The target is cellulose biosynthesis protein BcsS from Anaeromyxobacter.

Target sequence: MLASLLAAAALSAAVVPEARLIPEGPRFASLQGGETLGAGGTELLLTAGFSTLSGTYAQGLNEANDLGAQVELDWLTGELFAGGLYRQLTWRFGETFVSWRARAGLYVDGGATWAVSSNHSATGIQAVPGLALSRRFARVTLSAALDGRIDLTLSNQGGRAVGVKGTVACETPLWGDLLAGARVGVGGLWSYAGAPFAGDSPRTLLDLSALLTYRLF

Starting binder sequence: SLISSPKDLSKFVSKAIKILKKTLKNSKDPEARMIAIAGLVAASGAKFILDLDMAEKEDDDDD

Folding the sequences together gives this model.
């Protein structure tokens, strides 16, 4: 009984003052979903996954088009991606937005690691086309996405991989210009001839990520 | 063209979910099952969001 009363009091004190006066919902578009940034809208996203860390910078070219850049490191596999990204609004249904998107760039695999001894050193290009849908609700933005992945290994003739990943994400403002959230997803990646993980195909793609987005403008 | 309204999109997503569930139940191919799981995550999330949006707008009576 006493522990329950203390828990209720602590929970009440933790929640009451800021949430009750002026509840702040998401006030700008997330990079996870289908809502574009708007002309001049600029955001920085940090993503920390189970084995990955990424930084993304994106800017709205106009109401329907965003352009940005991304770097992503996977410290378990020793893989690095650097490239550009693009998002285009396809449909809008009230406060629900659907976009087509893609990232493309250079992909480097450093070879075998303590975690993945079967990796080969490789350099190539990667494209990740996808569709995303999202809506801002009162306190959160919810997003769902389906992304493809195409890896072409250039350093070792003929290496290819293809994959798919489905994700959902939930994001909430910590502060006026800052969104925090989580993304979960699952997919697979299948390699062919000369791909860096040929001995580990198919590879399951698990996405368990923390997200932090800052709106600059 | 084929999808011009949120109802059209929601119906398409519902069909995709049905097909993906059937694939997951009936296929023995591990690759097909993983594709179905990935697709179900995305499509189920999209369906949930779409149905909430349409529920807010479907306050009209039939004319």
């Amino acid at each position: 009984m006493l522990a329950s009363l203390l828990a209720a009091a602590a929970l009440s004190a933790a929640v009451v003052p800021e949430a009750r006066l002026i509840p702040e919902g998401p006030r700008f578009a997330s990079l996870q979903g289908g809502e574009t940034l708007g002309a001049g809208g600029t955001e920085l996203l940090l993503t920390a996954g189970f084995s990955t860390l990424s930084g993304t910078y994106a800017q709205g070219l106009n109401e329907a088009n965003d352009l940005g850049a991304q770097v992503e490191l996977d410290w378990l596999t020793g893989e690095l991606f650097a490239g550009g990204l693009y998002r285009q609004l396809t449909w809008r249904f009230g406060e629900t937005f659907v976009s087509w998107r893609a990232r493309a760039g250079l992909y480097v695999d450093g070879g075998a690691t303590w975690a993945v001894s079967s990796n080969h050193s490789a350099t190539g290009i990667q494209a990740v086309p996808g569709l995303a849908l999202s809506r801002r609700f009162a306190r959160v933005t919810l997003s769902a996405a389906l992304d493809g992945r195409i890896d072409l290994t250039l350093s070792n003739q003929g290496g290819r991989a293809v994959g798919v990943k489905g994700t959902v994400a939930c994001e909430t403002p910590l502060w006026g210009d800052l969104l925090a959230g989580a993304r979960v997803g699952v997919g697979g990646l299948w390699s062919y001839a000369g791909a860096p993980f040929a001995g580990d195909s198919p590879r399951t793609l698990l996405d368990l990520s923390a997200l932090l987005t800052y709106r600059l403008f | 063209s084929l999808i011009s309204s949120p109802k059209d999109l929601s119906k398409f997503v519902s069909k995709a979910i049905k097909i993906l569930k059937k694939t997951l139940k009936n296929s023995k191919d591990p690759e097909a099952r993983m594709i179905a799981i990935a697709g179900l995550v995305a499509a189920s999330g999209a369906k949930f969001i779409l149905d909430l949006d349409m529920a807010e707008k479907e306050d009209d009576d039939d004319d």

Every structure and binding outcome here comes from prediction rather than experiment.

## Variant 1: E31Y+L50F

On the binder's second helix, Glu31 rests against the target's Trp190, and Leu50 against its Leu133. The predictions suggest that E31Y+L50F leaves affinity lower. Both aromatic replacements keep the same partners, so the contacts do not explain the drop. The starting design remains the current lead.

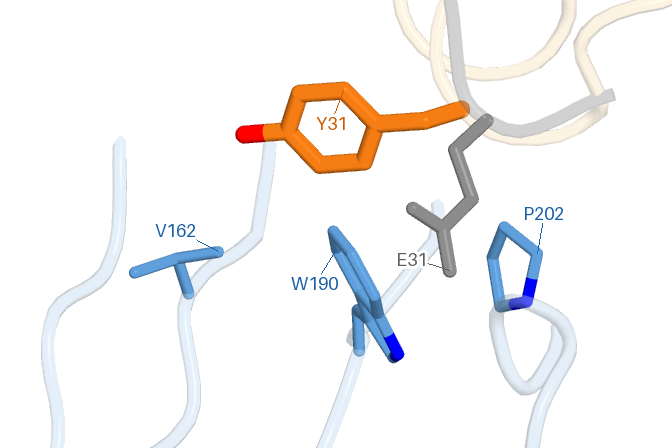
E31Y near the target's Trp190, with the old side chain gray, the new one orange and target residues blue. In every panel, a dashed line is a polar contact in that particular model; some don't hold up in repeat predictions, and the text doesn't count them.

## Variant 2: E31H+A42R

Binder Glu31, the neighbor of target Trp190, changes along with Ala42, which meets target Leu146 from the middle of helix 2. This variant is predicted to bind much worse. No reliable bound arrangement emerges. A long, charged arginine may fit poorly into an alanine's hydrophobic site, though His31 could also contribute.

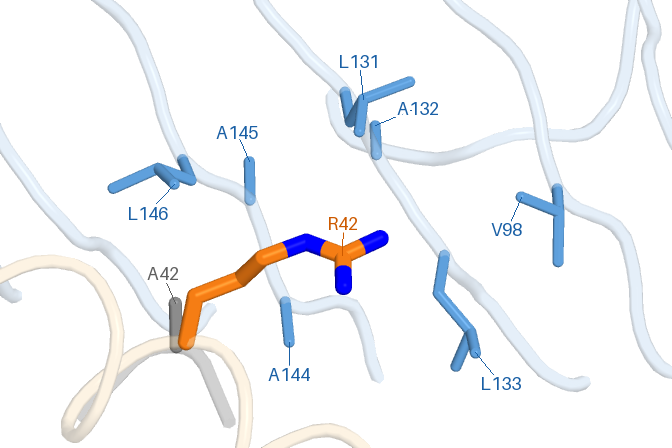
A42R with the target's Leu133, Ala144 and Leu146.

## Variant 3: L9E+E56L

Leu9, in the binder's first helix, touches target Phe93, while Glu56, late in helix 2, forms a salt bridge with target Arg135. L9E+E56L is expected to weaken binding greatly. The model cannot place the binder with confidence. One plausible cost is putting a carboxylate among nonpolar side chains at position 9.

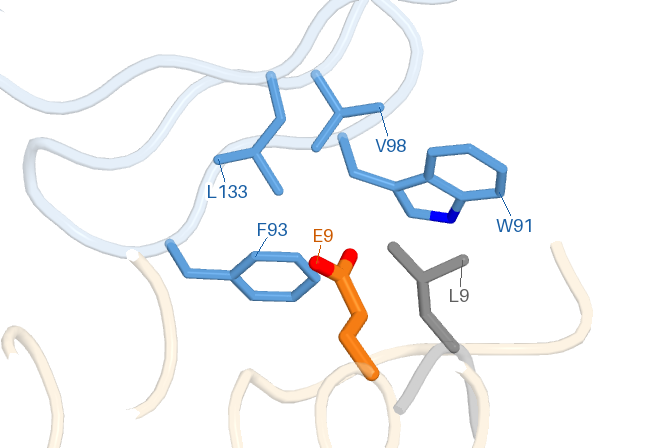
L9E with the target's Trp91, Phe93, Val98 and Leu133.

## Variant 4: A42M+I49A

Binder Ala42 contacts target Leu146, and Ile49, further along helix 2, lies against target Leu133, Leu142 and Ser143. With A42M+I49A, binding is expected to decrease relative to the current lead.

The binder shifts. Met42 reaches target Ala144 and Ala145 as well as Leu146. Ala49 keeps only Leu142 of its old partners, although it and binder Leu50 gain backbone hydrogen bonds to target Arg135. These additions may not repay the loss of isoleucine's hydrophobic packing.

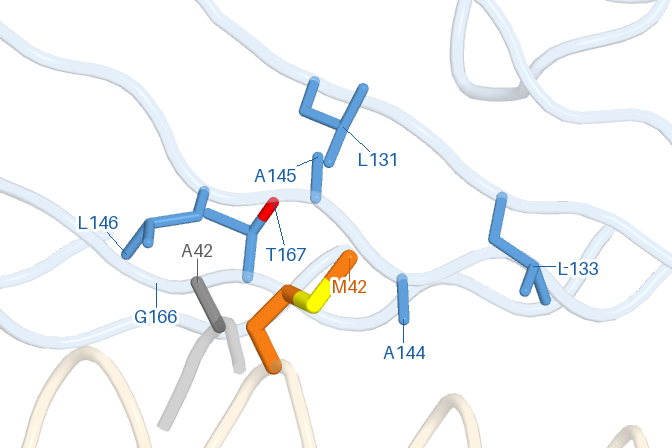
A42M with the target's Ala144, Ala145 and Leu146.

## Variant 5: I3V+I37T

Ile3, in the binder's opening loop, leans on target Trp91, and Ile37 in helix 2 only grazes target Val186. I3V+I37T is predicted to leave the binder about as potent as the current lead. Both smaller residues preserve those contacts, suggesting that isoleucine's full bulk is unnecessary here. The mutations are not kept.

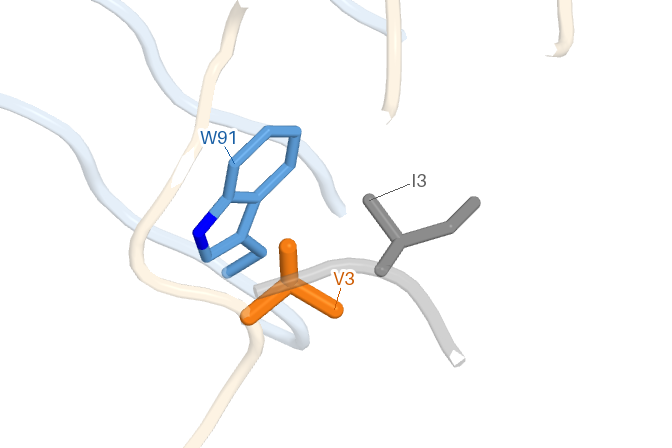
I3V beside the target's Trp91.

## Variant 6: L9V+A46D

Binder Leu9 touches target Phe93, while Ala46 in helix 2 brushes target Leu133 and Ala144. In the model, L9V+A46D appears to leave affinity far lower. The bound position becomes uncertain. Aspartate may be costly to bury against these nonpolar residues, and valine offers less reach and lower helix propensity than leucine.

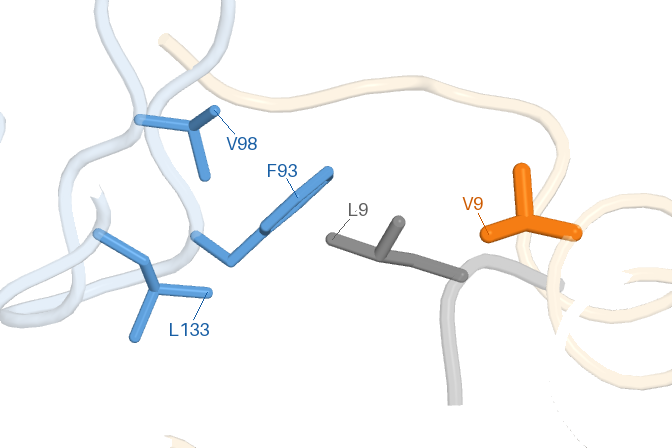
L9V with the target's Phe93, Val98 and Leu133.

## Variant 7: I37V+A38M

Binder Ile37 makes slight contact with target Val186, and the adjacent Ala38 nestles against target Val164 and Lys165. The forecast for this variant is much poorer binding. There is no dependable complex to inspect. Since position 37 accepted threonine in variant 5, the likelier problem is methionine crowding a spot where the helix approaches the target's strands closely.

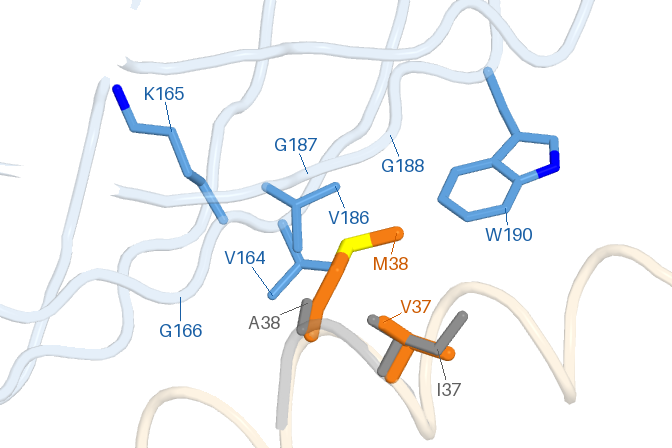
I37V+A38M with the target's Val164, Lys165, Val186 and Trp190.

## Variant 8: A46L+D53E

Binder Ala46 lightly touches target Leu133 and Ala144. Two helical turns later, Asp53 hydrogen-bonds to target Thr96 and lies against Arg135. A46L+D53E is expected to weaken binding sharply. The prediction gives no convincing placement. Leucine may be too large for the gap, or glutamate's extra methylene may misalign the polar contact despite preserving the charge.

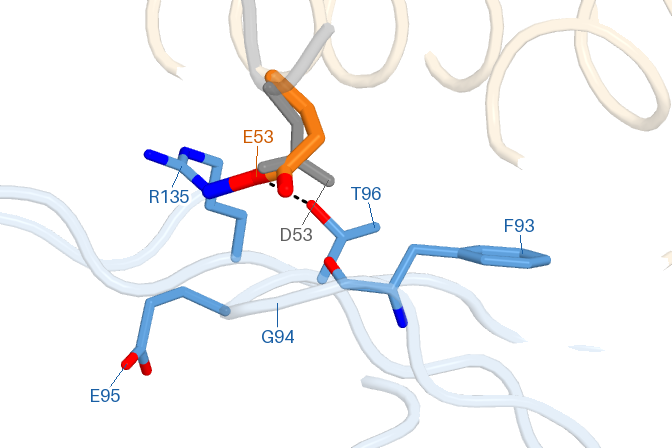
D53E with the target's Phe93, Thr96 and Arg135.

## Variant 9: S44K+E56L

Ser44, in binder helix 2, has no consistent target partner, whereas Glu56 pairs with target Arg135. With S44K+E56L, binding is expected to increase, and this variant becomes the current lead.

Lys44 also lacks a lasting contact. Leu56 gives up the salt bridge and settles against Phe137 in a target loop, and binder Asp53 now forms a salt bridge with Arg135. The added hydrophobic contact is a plausible source of the gain, although lysine could help by favoring the helix. E56L also appeared in variant 3, which casts more suspicion on L9E there.

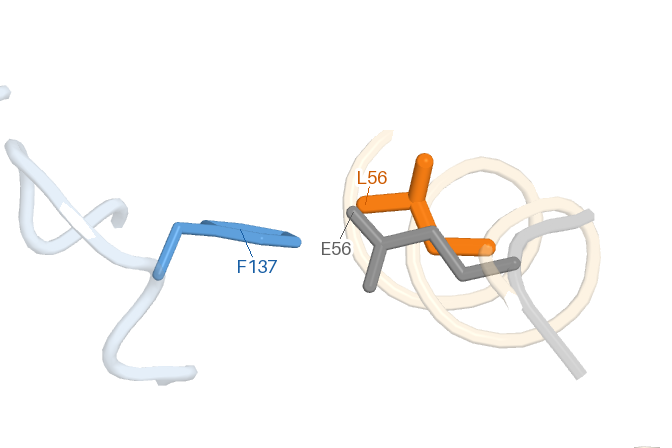
E56L beside the target's Phe137.

## Variant 10: M34V+I49W

Early in binder helix 2, Met34 covers target Gly187 and Trp190, while Ile49 contacts target Leu133, Leu142 and Ser143. M34V+I49W is predicted to make the binder far less potent than the current lead. The model finds no trustworthy fit. Valine may fail to fill the space over the glycine, and tryptophan may overfill isoleucine's site.

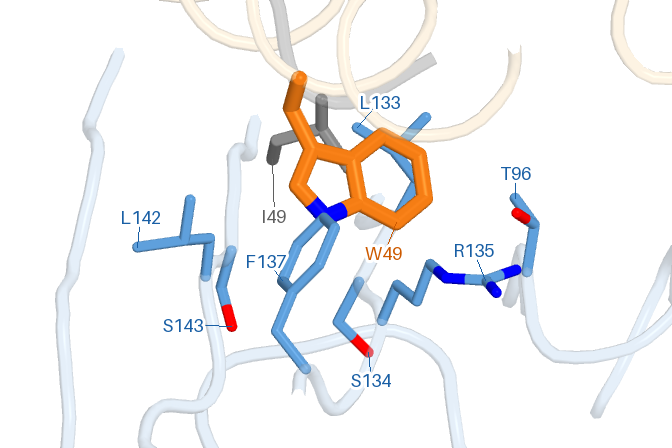
I49W with the target's Leu133, Arg135, Phe137, Leu142 and Ser143.

## Variant 11: F48Y+I49W

Binder Phe48 and Ile49 share target Leu142, with Ile49 also reaching Leu133 and Ser143. It would seem from the modelling that F48Y+I49W leaves affinity much lower. Again the binder's placement is unresolved. Tryptophan at 49 is common to this variant and the previous one, which points to excess bulk, though it is never tested alone.

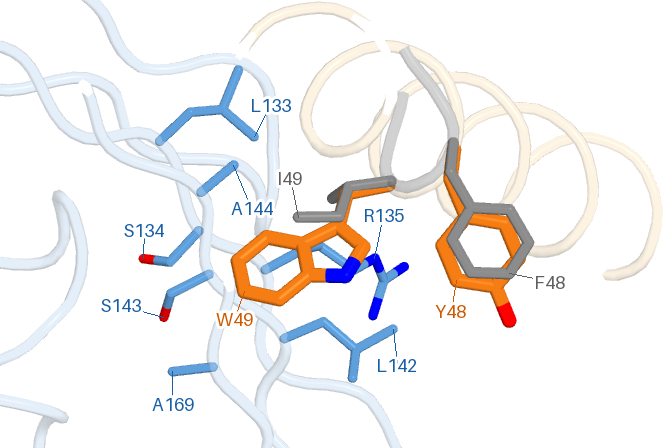
F48Y+I49W with the target's Leu133, Leu142 and Ser143.

## Variant 12: V41K+D53N

Binder Val41, midway along helix 2, sits over target Gly166 and Thr167. Asp53 holds the hydrogen bond to target Thr96 and the salt bridge to Arg135. This variant is predicted to bind far more weakly. No clear binding mode is found. Lysine may bury a charge at a snug contact, and neutral asparagine cannot form a salt bridge, so either could be responsible.

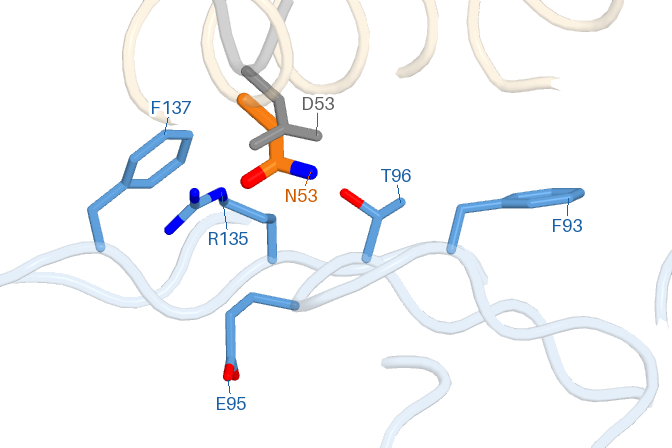
D53N with the target's Thr96, Arg135 and Phe137.

## Variant 13: L50Q+E58D

Binder Leu50 rests on target Leu133, while Glu58, near the end of helix 2, has no regular target contact. L50Q+E58D is expected to weaken binding substantially. Neither new residue engages the target steadily, although binder Ile49 picks up target Phe137. Losing the leucine-to-leucine contact is the likelier cause, but aspartate may also destabilize the helix.

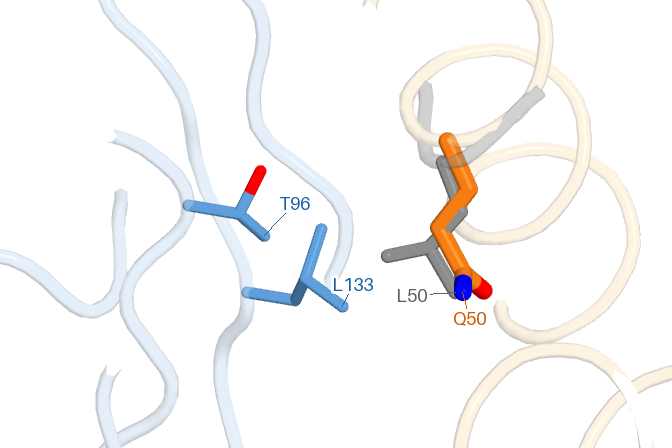
L50Q with the target's Thr96 and Leu133.

## Variant 14: S4K+P6V

Ser4, in the binder's opening loop, skims target Phe93, and Pro6 at the start of helix 1 presses against the same ring. With S4K+P6V, predicted binding rises above that of the current lead, and both mutations are carried forward.

Lys4 still only skims Phe93, and Val6 keeps proline's contact with it. Elsewhere, binder Leu9 loses Phe93 and Ile49 gains target Phe137. Replacing rigid proline may let the binder settle differently, but the contacts offer no clear explanation, and neither mutation can take sole credit.

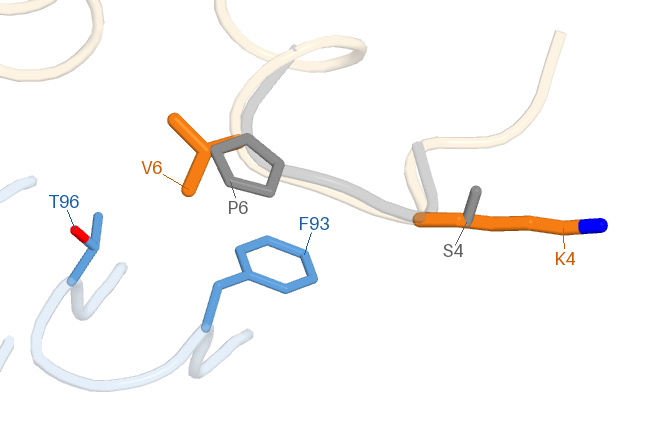
S4K+P6V with the target's Phe93 and Thr96.

## Variant 15: L9Y+F48A

Binder Leu9 now has only glancing contact with target Trp91, Val98 and Leu133, while Phe48 lies against target Ala10 and Leu142. L9Y+F48A is expected to render the binder much less potent than the current lead.

Tyr9 engages its three neighbors more fully and binder Ala46 packs against target Leu133, but Ala48 loses both partners. Tyrosine may disturb the fit despite its added contacts, or alanine may remove too much hydrophobic bulk.

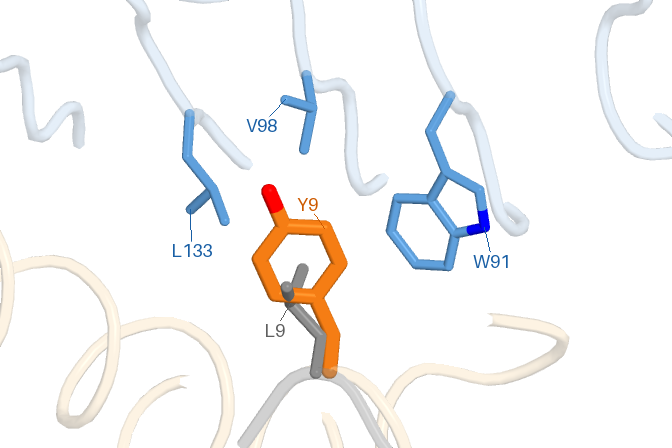
L9Y with the target's Trp91, Val98 and Leu133.

## Variant 16: F48L+K57R

Binder Phe48 contacts target Ala10 and Leu142, and Lys57, late in helix 2, just reaches target Phe93. F48L+K57R appears to leave predicted affinity about where it was.

Leu48 makes no steady contact and binder Ile49 loses target Phe137, while Arg57 hydrogen-bonds to the backbone of target Phe93. The changes may offset each other, or Phe48's contacts may matter little. The current lead stays.

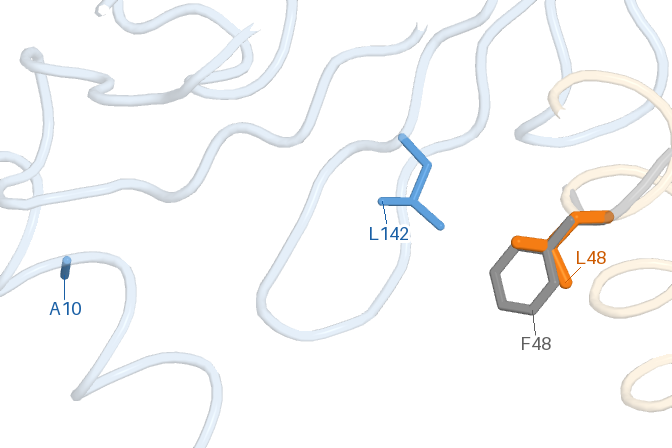
F48L with the target's Ala10 and Leu142.

## What this target wants

The best design carries S4K+P6V+S44K+E56L and is predicted to bind far better than the starting design, with a confidently modelled interface.

Final binder sequence: SLIKSVKDLSKFVSKAIKILKKTLKNSKDPEARMIAIAGLVAAKGAKFILDLDMALKEDDDDD

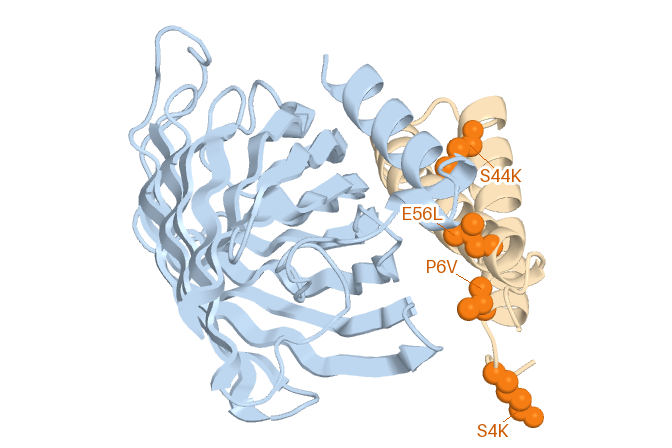
The final complex, with the target pale blue, the binder pale orange and the side chains that differ from the start as orange spheres.

The predictions favor a largely hydrophobic face of helix 2 laid across the target's strands. Because mutations came in pairs, preferences at single positions remain inferences.

At one end, binder Glu31, Met34 and Ile35 gather around target Trp190, with Glu31 also hydrogen-bonding to Tyr192. The middle appears to need compact, uncharged side chains at binder Ala38, Val41, Ala42 and Ala46. Further along, medium-sized aliphatic residues suit binder Ile49, Leu50, Leu52 and Leu56, which between them cover target Leu133, Phe137 and Leu142. Binder Asp53 supplies a short acidic side chain for target Thr96 and Arg135. Near the binder's N-terminus, modest hydrophobic residues at 3 and 6 meet target Trp91 and Phe93.

Binder positions 3, 37 and 57 show some latitude, as does 48 with leucine. The predictions argue against bulk or charge in the middle of the helix face, alanine or tryptophan at 49, glutamine at 50, and replacing Leu9 or Asp53.